# Side-chain swaps in a minibinder against a Sulfolobales CBS domain protein

The target is a CBS domain-containing protein from the archaeal order Sulfolobales, and the chain considered here may be a single domain of it.

Target sequence: MKAVKNYMSSPVFQVEANTSIQEVCKLMMERGVGSVIVTENGEPKGIFTDRDAVRAFSMGLNPTDEVRLASTMGNLITVDEDTDVFVAIDIMTKNKIRHLPVKDKEGKIIGMFAITDISKALHDVFP

Starting minibinder, 91 residues: SPEARREYFRYLRQGVRMLADVIVENARSGGKIPSEFTPEEARDFVAFLERAREYYSRRARELGGEDAELNRQIVETISESLEELNKALNQ

Structure prediction before any mutation:
Amino acid sequence: MKAVKNYMSSPVFQVEANTSIQEVCKLMMERGVGSVIVTENGEPKGIFTDRDAVRAFSMGLNPTDEVRLASTMGNLITVDEDTDVFVAIDIMTKNKIRHLPVKDKEGKIIGMFAITDISKALHDVFP
Amino acid sequence: SPEARREYFRYLRQGVRMLADVIVENARSGGKIPSEFTPEEARDFVAFLERAREYYSRRARELGGEDAELNRQIVETISESLEELNKALNQ
């Protein structure tokens, strides 16, 4: 079976929650990533995605506002690196999320399994 | 096992539905709701689903019993997704 670690993107970038939306979006553009982990005092507490950036703009948030205002903060839904990709798809579907942080055995976030990785997994199972 | 096969097809249907919904949502919003897929990737996904529909339709005709039913179910999901995708991408 295929594990999320075989499809996930690495490294995962982290930003402090008081970083401006604009600075975070610049980082995402420069690094070519669709999401970042949002930290408070170095601890992972949330996630900010390119969809969150569009939502923030539509809500009239300023580019200088703290990224936490546009992020999904709180209980971060994650999976272990050895989790089957179909289990990960089920989790993402049920929780309506498009980015799933992946942890190693020590609890460190080491990757991001995203909706584009689902596409890769589907192509792999199609004969 | 039969239970594992049912779960496998359920996950396939979930994955197809999820990807299609992302593309449809973006297209229906005129691009205001972002998609992880470019317009070219969206068209490639439609082509992929068309090939998958043909494959699973053939399997449904070749098999019997529950196996045929499982293949018909994914054909139905793919067909519904393609209908929505074609409407949204062609307006």

The site is mostly helical. It includes hydrophobic target residues such as F86, M92, I115, I118 and L122, the charged R51, D90 and R98, and a tail ending in F126 and P127. The binder faces it with its first helix, its second helix and the loop between them.

Every structure and every effect on binding described here is computed rather than measured. Each candidate is made from the running best, initially the starting design, and is compared with it.

## R10→K

With R10→K, the candidate performs about as well as the running best in silico. On the binder's first helix, R10 forms a salt bridge with target D90 while lying near the like charge of target K94. Lysine loses the bridge and remains near K94, which suggests that this ion pair contributes little. The swap is not kept.

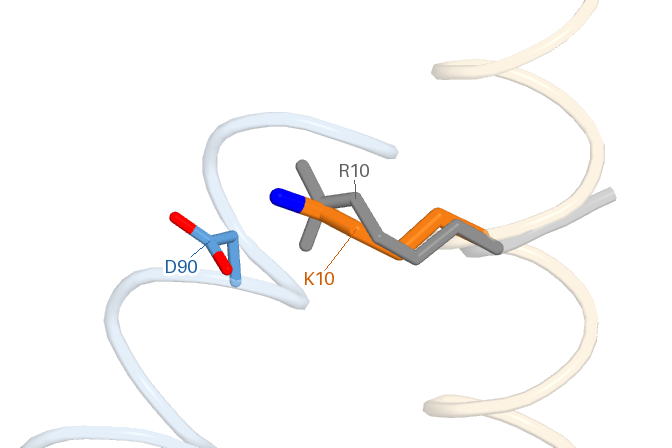
R10→K beside target D90, with the old side chain in gray, the new one in orange and the target in blue. These views use one predicted model apiece and draw its polar contacts as dashes; a bond that most other predictions lack is treated as absent in the text.

## M18→W + V22→Y

The pair M18→W + V22→Y underperforms by a wide margin in silico and is dropped. In the running best, these first-helix residues share target I115, with M18 also touching target M92 and I118, and V22 reaching target R98. The candidate has no reliably modelled pose, so its contacts cannot be read. Crowding by the large rings is plausible, but neither swap can be blamed separately.

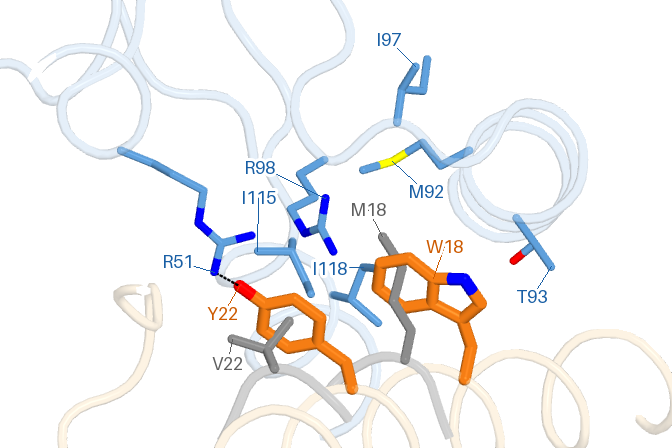
M18→W + V22→Y among target residues including M92, R98, I115 and I118.

## E36→W

E36→W underperforms the running best in silico. From the binder's loop, glutamate makes a salt bridge with target R98 and rests against target I115. Tryptophan still meets I115 and adds target H99 and T116, but it cannot pair with the arginine's charge. The added surface apparently fails to repay the lost bridge, and E36 stays.

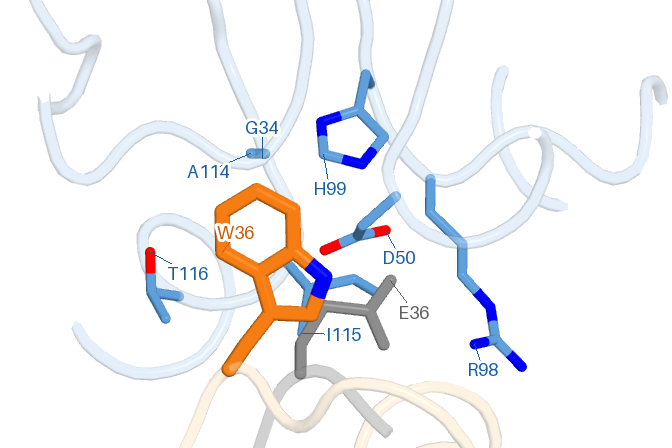
E36→W with nearby target residues, including R98, H99, I115 and T116.

## F37→W + R51→K

Together, F37→W + R51→K underperform in silico. Binder F37, in the loop, lies against target T116 and S119, whereas tryptophan retains only T116. The binder's own R51, on the second helix, only grazes target F126, and lysine there makes no lasting contact. A poorer fit at position 37 seems the likelier cause, although the pair does not isolate it. Neither swap is carried forward.

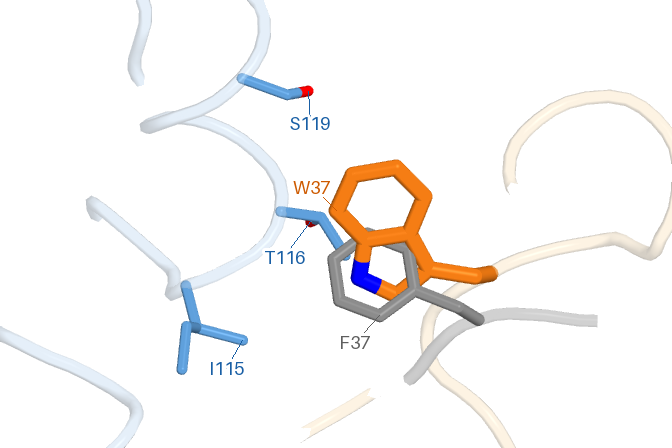
F37→W next to target I115, T116 and S119.

## M18→A + E25→K

The candidate carrying M18→A + E25→K underperforms in silico and is set aside. Alanine gives up methionine's contacts with target M92, I115 and I118 and merely brushes target T93. Farther along the first helix, lysine abolishes the salt bridges from E25 to target R51 and R98. Binder L19 and F37 also lose some packing, though binder L12 gains target V125. The lost hydrophobic contact, the reversed charge or both could be responsible.

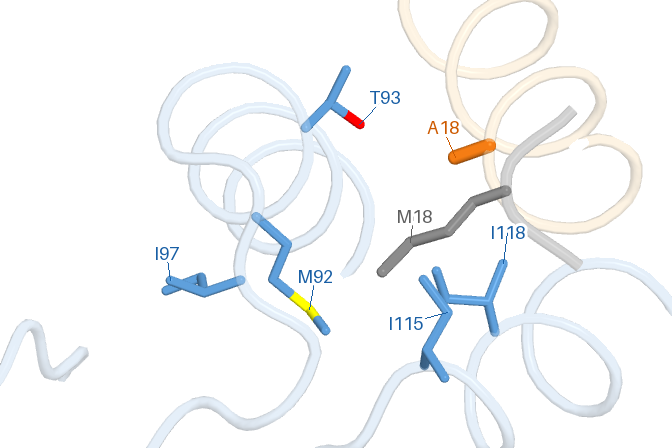
M18→A with target M92, T93, I97, I115 and I118.

## L12→I + Q14→R

In silico, L12→I + Q14→R is level with the running best. On the first helix, position 12 exchanges target F86 for target V125. At position 14, a hydrogen bond to target D90 becomes a salt bridge, but the arginine also approaches positively charged target K94. Gains and losses may cancel, or each may be small, and the running best is unchanged.

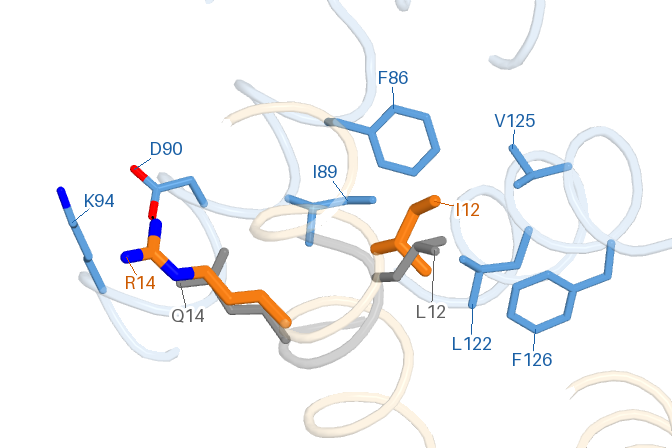
L12→I + Q14→R with target residues including F86, D90, K94 and V125.

## Y11→F

Y11→F makes no appreciable difference in silico and is not adopted. Either ring, projecting from the first helix, sits against target F86 and D90, and the candidate adds a contact between binder V16 and target F126. The tyrosine hydroxyl therefore appears dispensable.

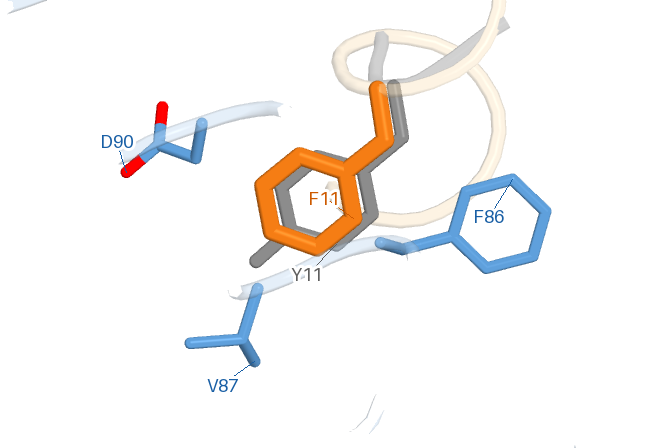
Y11→F facing target F86, V87 and D90.

## Y55→F

The Y55→F candidate roughly matches the running best in silico. This second-helix residue lies against target P127 with or without its hydroxyl, and binder V16 again picks up target F126. Aromatic rings commonly stack on proline, so the ring is probably sufficient for this contact. Tyrosine remains.

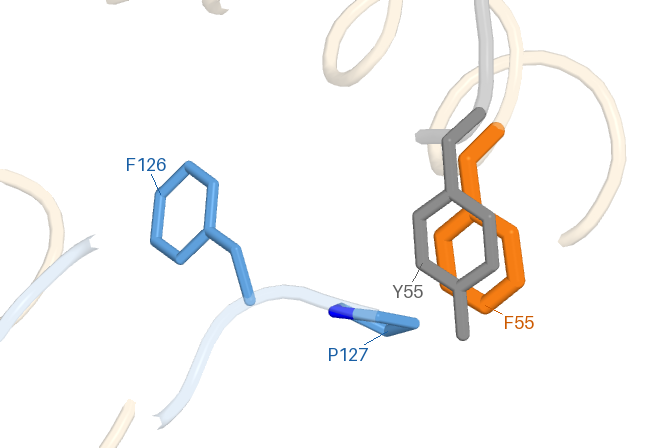
Y55→F alongside target F126 and P127.

## L19→F + R51→E

L19→F + R51→E underperforms in silico, and both swaps are discarded. From the first helix, L19 contacts target I115, I118, S119 and L122, whereas the larger phenylalanine keeps only I118 and S119. Binder position 51 loses its glancing contact with target F126. Elsewhere, binder F37 parts from target S119 and binder L12 gains target V125. The rigid ring may seat the helix less well, though an effect of the charge reversal cannot be excluded.

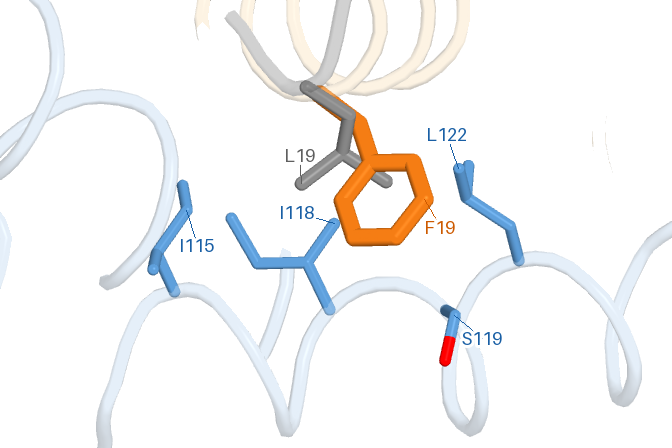
L19→F among target I115, I118, S119 and L122.

## L19→W

On its own, L19→W underperforms severely in silico and is rejected. Leucine fits among target I115, I118, S119 and L122, but with tryptophan the binder cannot be placed with confidence. There are no new contacts to interpret, yet the single swap suggests that the space against this target helix is too small for an indole ring.

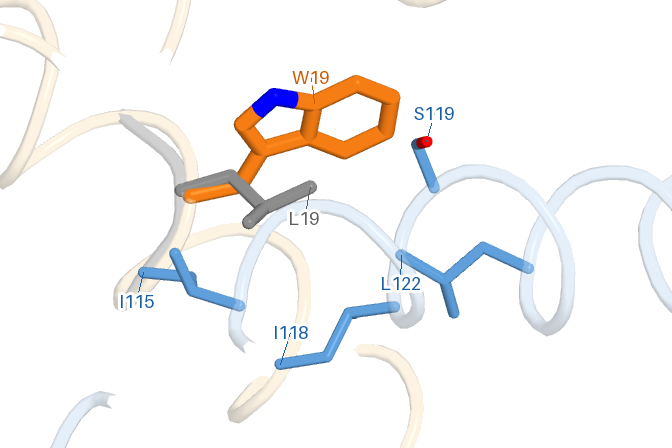
L19→W with target I115, I118, S119 and L122.

## P34→L + F48→L

The pair P34→L + F48→L outperforms in silico and becomes the running best. In the loop, leucine keeps proline's contacts with target R51 and V54 and adds target D50. On the second helix, L48 holds target H123 and F126, as phenylalanine does, and also reaches target L122.

The changes spread further. Binder V16 meets target F126, binder F45 meets target L122, and binder E36 gains a salt bridge with target R51, while binder L19 loses target I115, I118 and L122. The binder seems to settle differently on the site, an effect that cannot be assigned to either leucine alone.

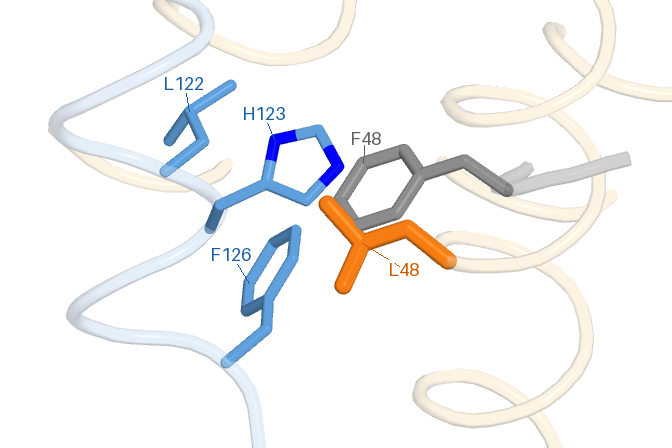
F48→L beside target L122, H123 and F126.

## L19→V

L19→V outperforms the new running best in silico and is carried forward. In this background leucine touches only target S119, while the shorter valine touches both I118 and S119. Binder Y8 gains contact with target F86, and binder Q14 loses its packing against target D90 but keeps the hydrogen bond. A compact side chain plausibly lets the helices sit together more comfortably, consistent with the phenylalanine and tryptophan candidates.

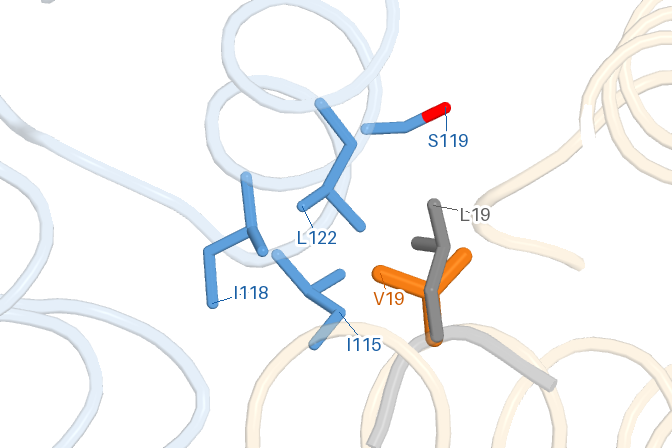
L19→V opposite target I115, I118, S119 and L122.

## G15→I

With G15→I, the candidate underperforms heavily in silico. Glycine, on the first helix, makes only faint contact with target I89, I118 and L122. Isoleucine presses against target F86, I89 and L122, and binder E36 adds packing with target R51, but binder V19 loses target S119. The added side chain probably wedges apart surfaces that glycine allows to approach, so new contacts need not mean a better fit. G15 is retained.

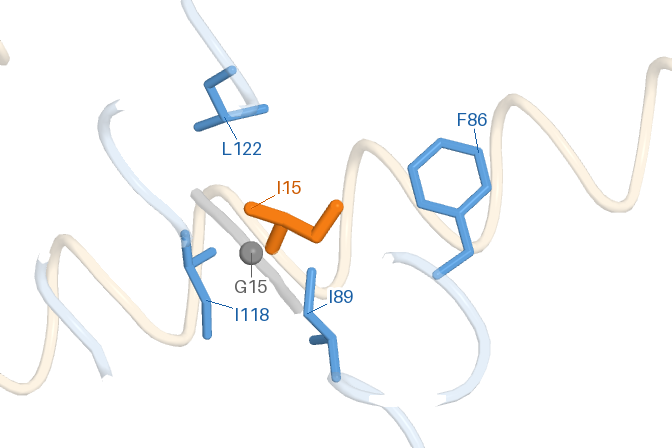
G15→I among target F86, I89, I118 and L122.

## M18→F

M18→F performs on a par with the running best in silico. Methionine here contacts target M92 and I115, and phenylalanine extends this to target I118. The hydrophobic patch evidently accommodates a ring of this size without rewarding it, and methionine stays.

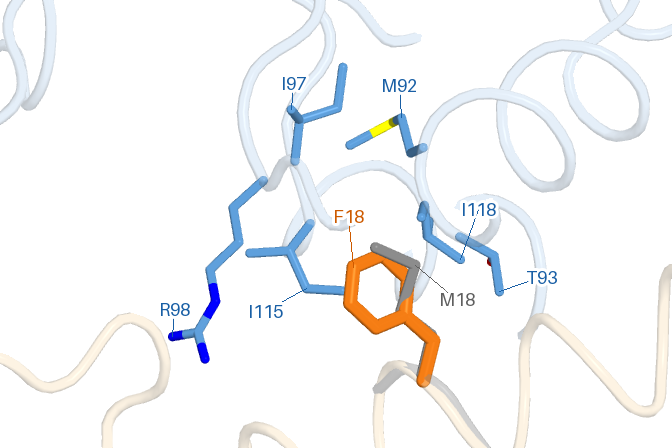
M18→F with target residues including M92, I115 and I118.

## Q14→E

The swap Q14→E leaves performance essentially unchanged in silico and is not kept. Glutamine hydrogen-bonds to target D90, whereas glutamate places a negative charge next to that aspartate. A penalty would be expected, and the contacts do not explain its absence.

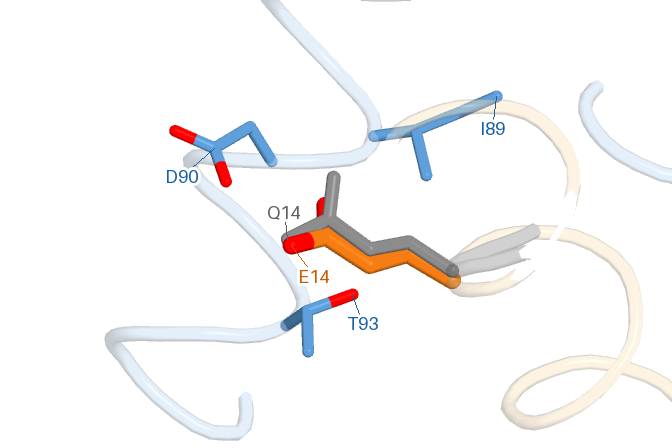
Q14→E near target I89, D90 and T93.

## Y11→L

Y11→L neither outperforms nor underperforms in silico to any clear degree. Leucine preserves the contacts with target F86 and D90, while binder I74 gains target F126 and binder Y56 loses target P127. Taken with Y11→F, this suggests that a sizeable hydrophobic side chain suffices here, aromatic or not. The running best keeps Y11.

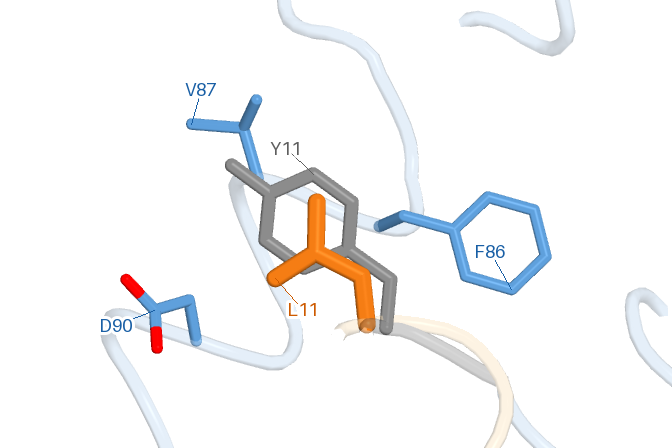
Y11→L next to target F86, V87 and D90.

## V19→W + F37→W

In silico, V19→W + F37→W underperforms by a large margin, and neither swap survives. W19 keeps target I118 but loses target S119, and W37 has no stable contact where phenylalanine covers target I115, T116 and S119. Neighbouring binder E36 loses its salt bridges to target R51 and R98 as well as its contact with I115. The added bulk seems to dislodge the loop, although the earlier L19→W result suggests that position 19 could account for much of the decline.

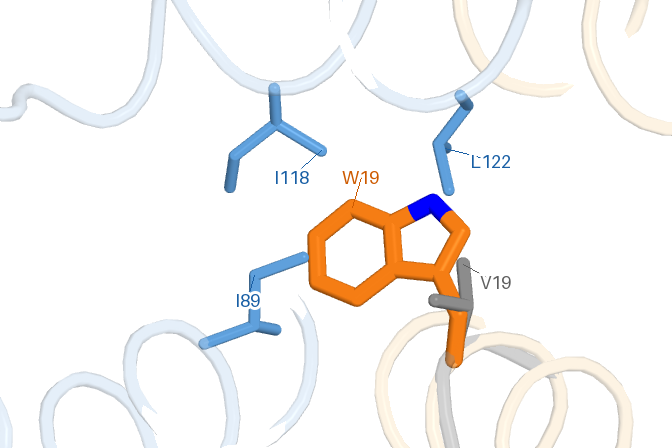
V19→W with target I89, I118 and L122, the old binder overlaid on the new pose.

## F37→S

F37→S underperforms in silico and is not adopted. The small, polar serine maintains none of the ring's contacts with target I115, T116 and S119, and binder E36 also slips off I115. Phenylalanine thus appears both to cover the target helix and to steady the adjoining loop.

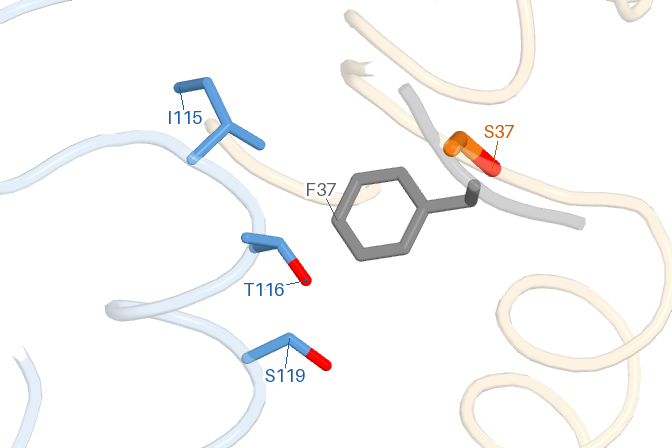
F37→S beside target I115, T116 and S119.

## The final design and what the target favors

The best design overall carries P34→L + F48→L + L19→V and far outperforms the starting design in silico, with a confidently predicted interface.

Final sequence: SPEARREYFRYLRQGVRMVADVIVENARSGGKILSEFTPEEARDFVALLERAREYYSRRARELGGEDAELNRQIVETISESLEELNKALNQ

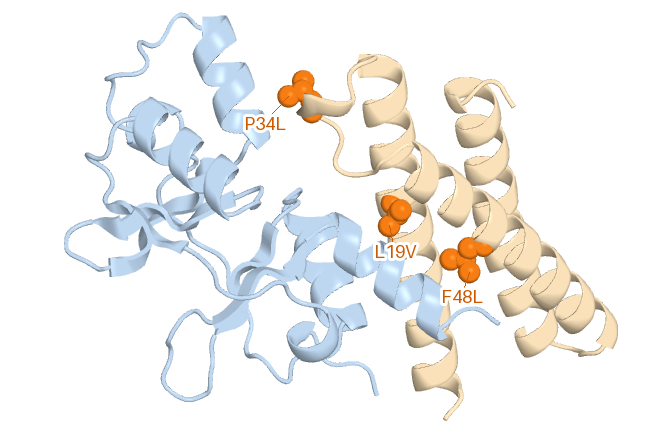
The final complex, with the target in pale blue, the binder in pale orange and the side chains that differ from the start as orange spheres.

The predictions favor a close fit against the target helix running from I115 to L122. On the binder's first helix, this means glycine at 15, compact valine at 19 and a hydrophobic residue such as methionine or phenylalanine at 18. In the loop, they favor phenylalanine at 37 and glutamate at 36, which joins binder E25 in pairing with target R51 and R98.

Leucines at binder positions 34 and 48 are favored as a pair, the former against target V54 and the latter against target L122, H123 and F126. Binder L12, V16, A52, Y55 and Y56 help cover the target's tail. Binder positions 10, 11 and 14, near target D90, tolerate the alternatives tried, as do 12 and 55.

The predictions disfavor bulk at binder positions 15 and 19, tryptophan in place of E36, and serine in place of F37. On the less direct evidence of paired swaps, they also disfavor tryptophan at 37, large rings at both 18 and 22, and alanine at 18 combined with a positive charge at 25.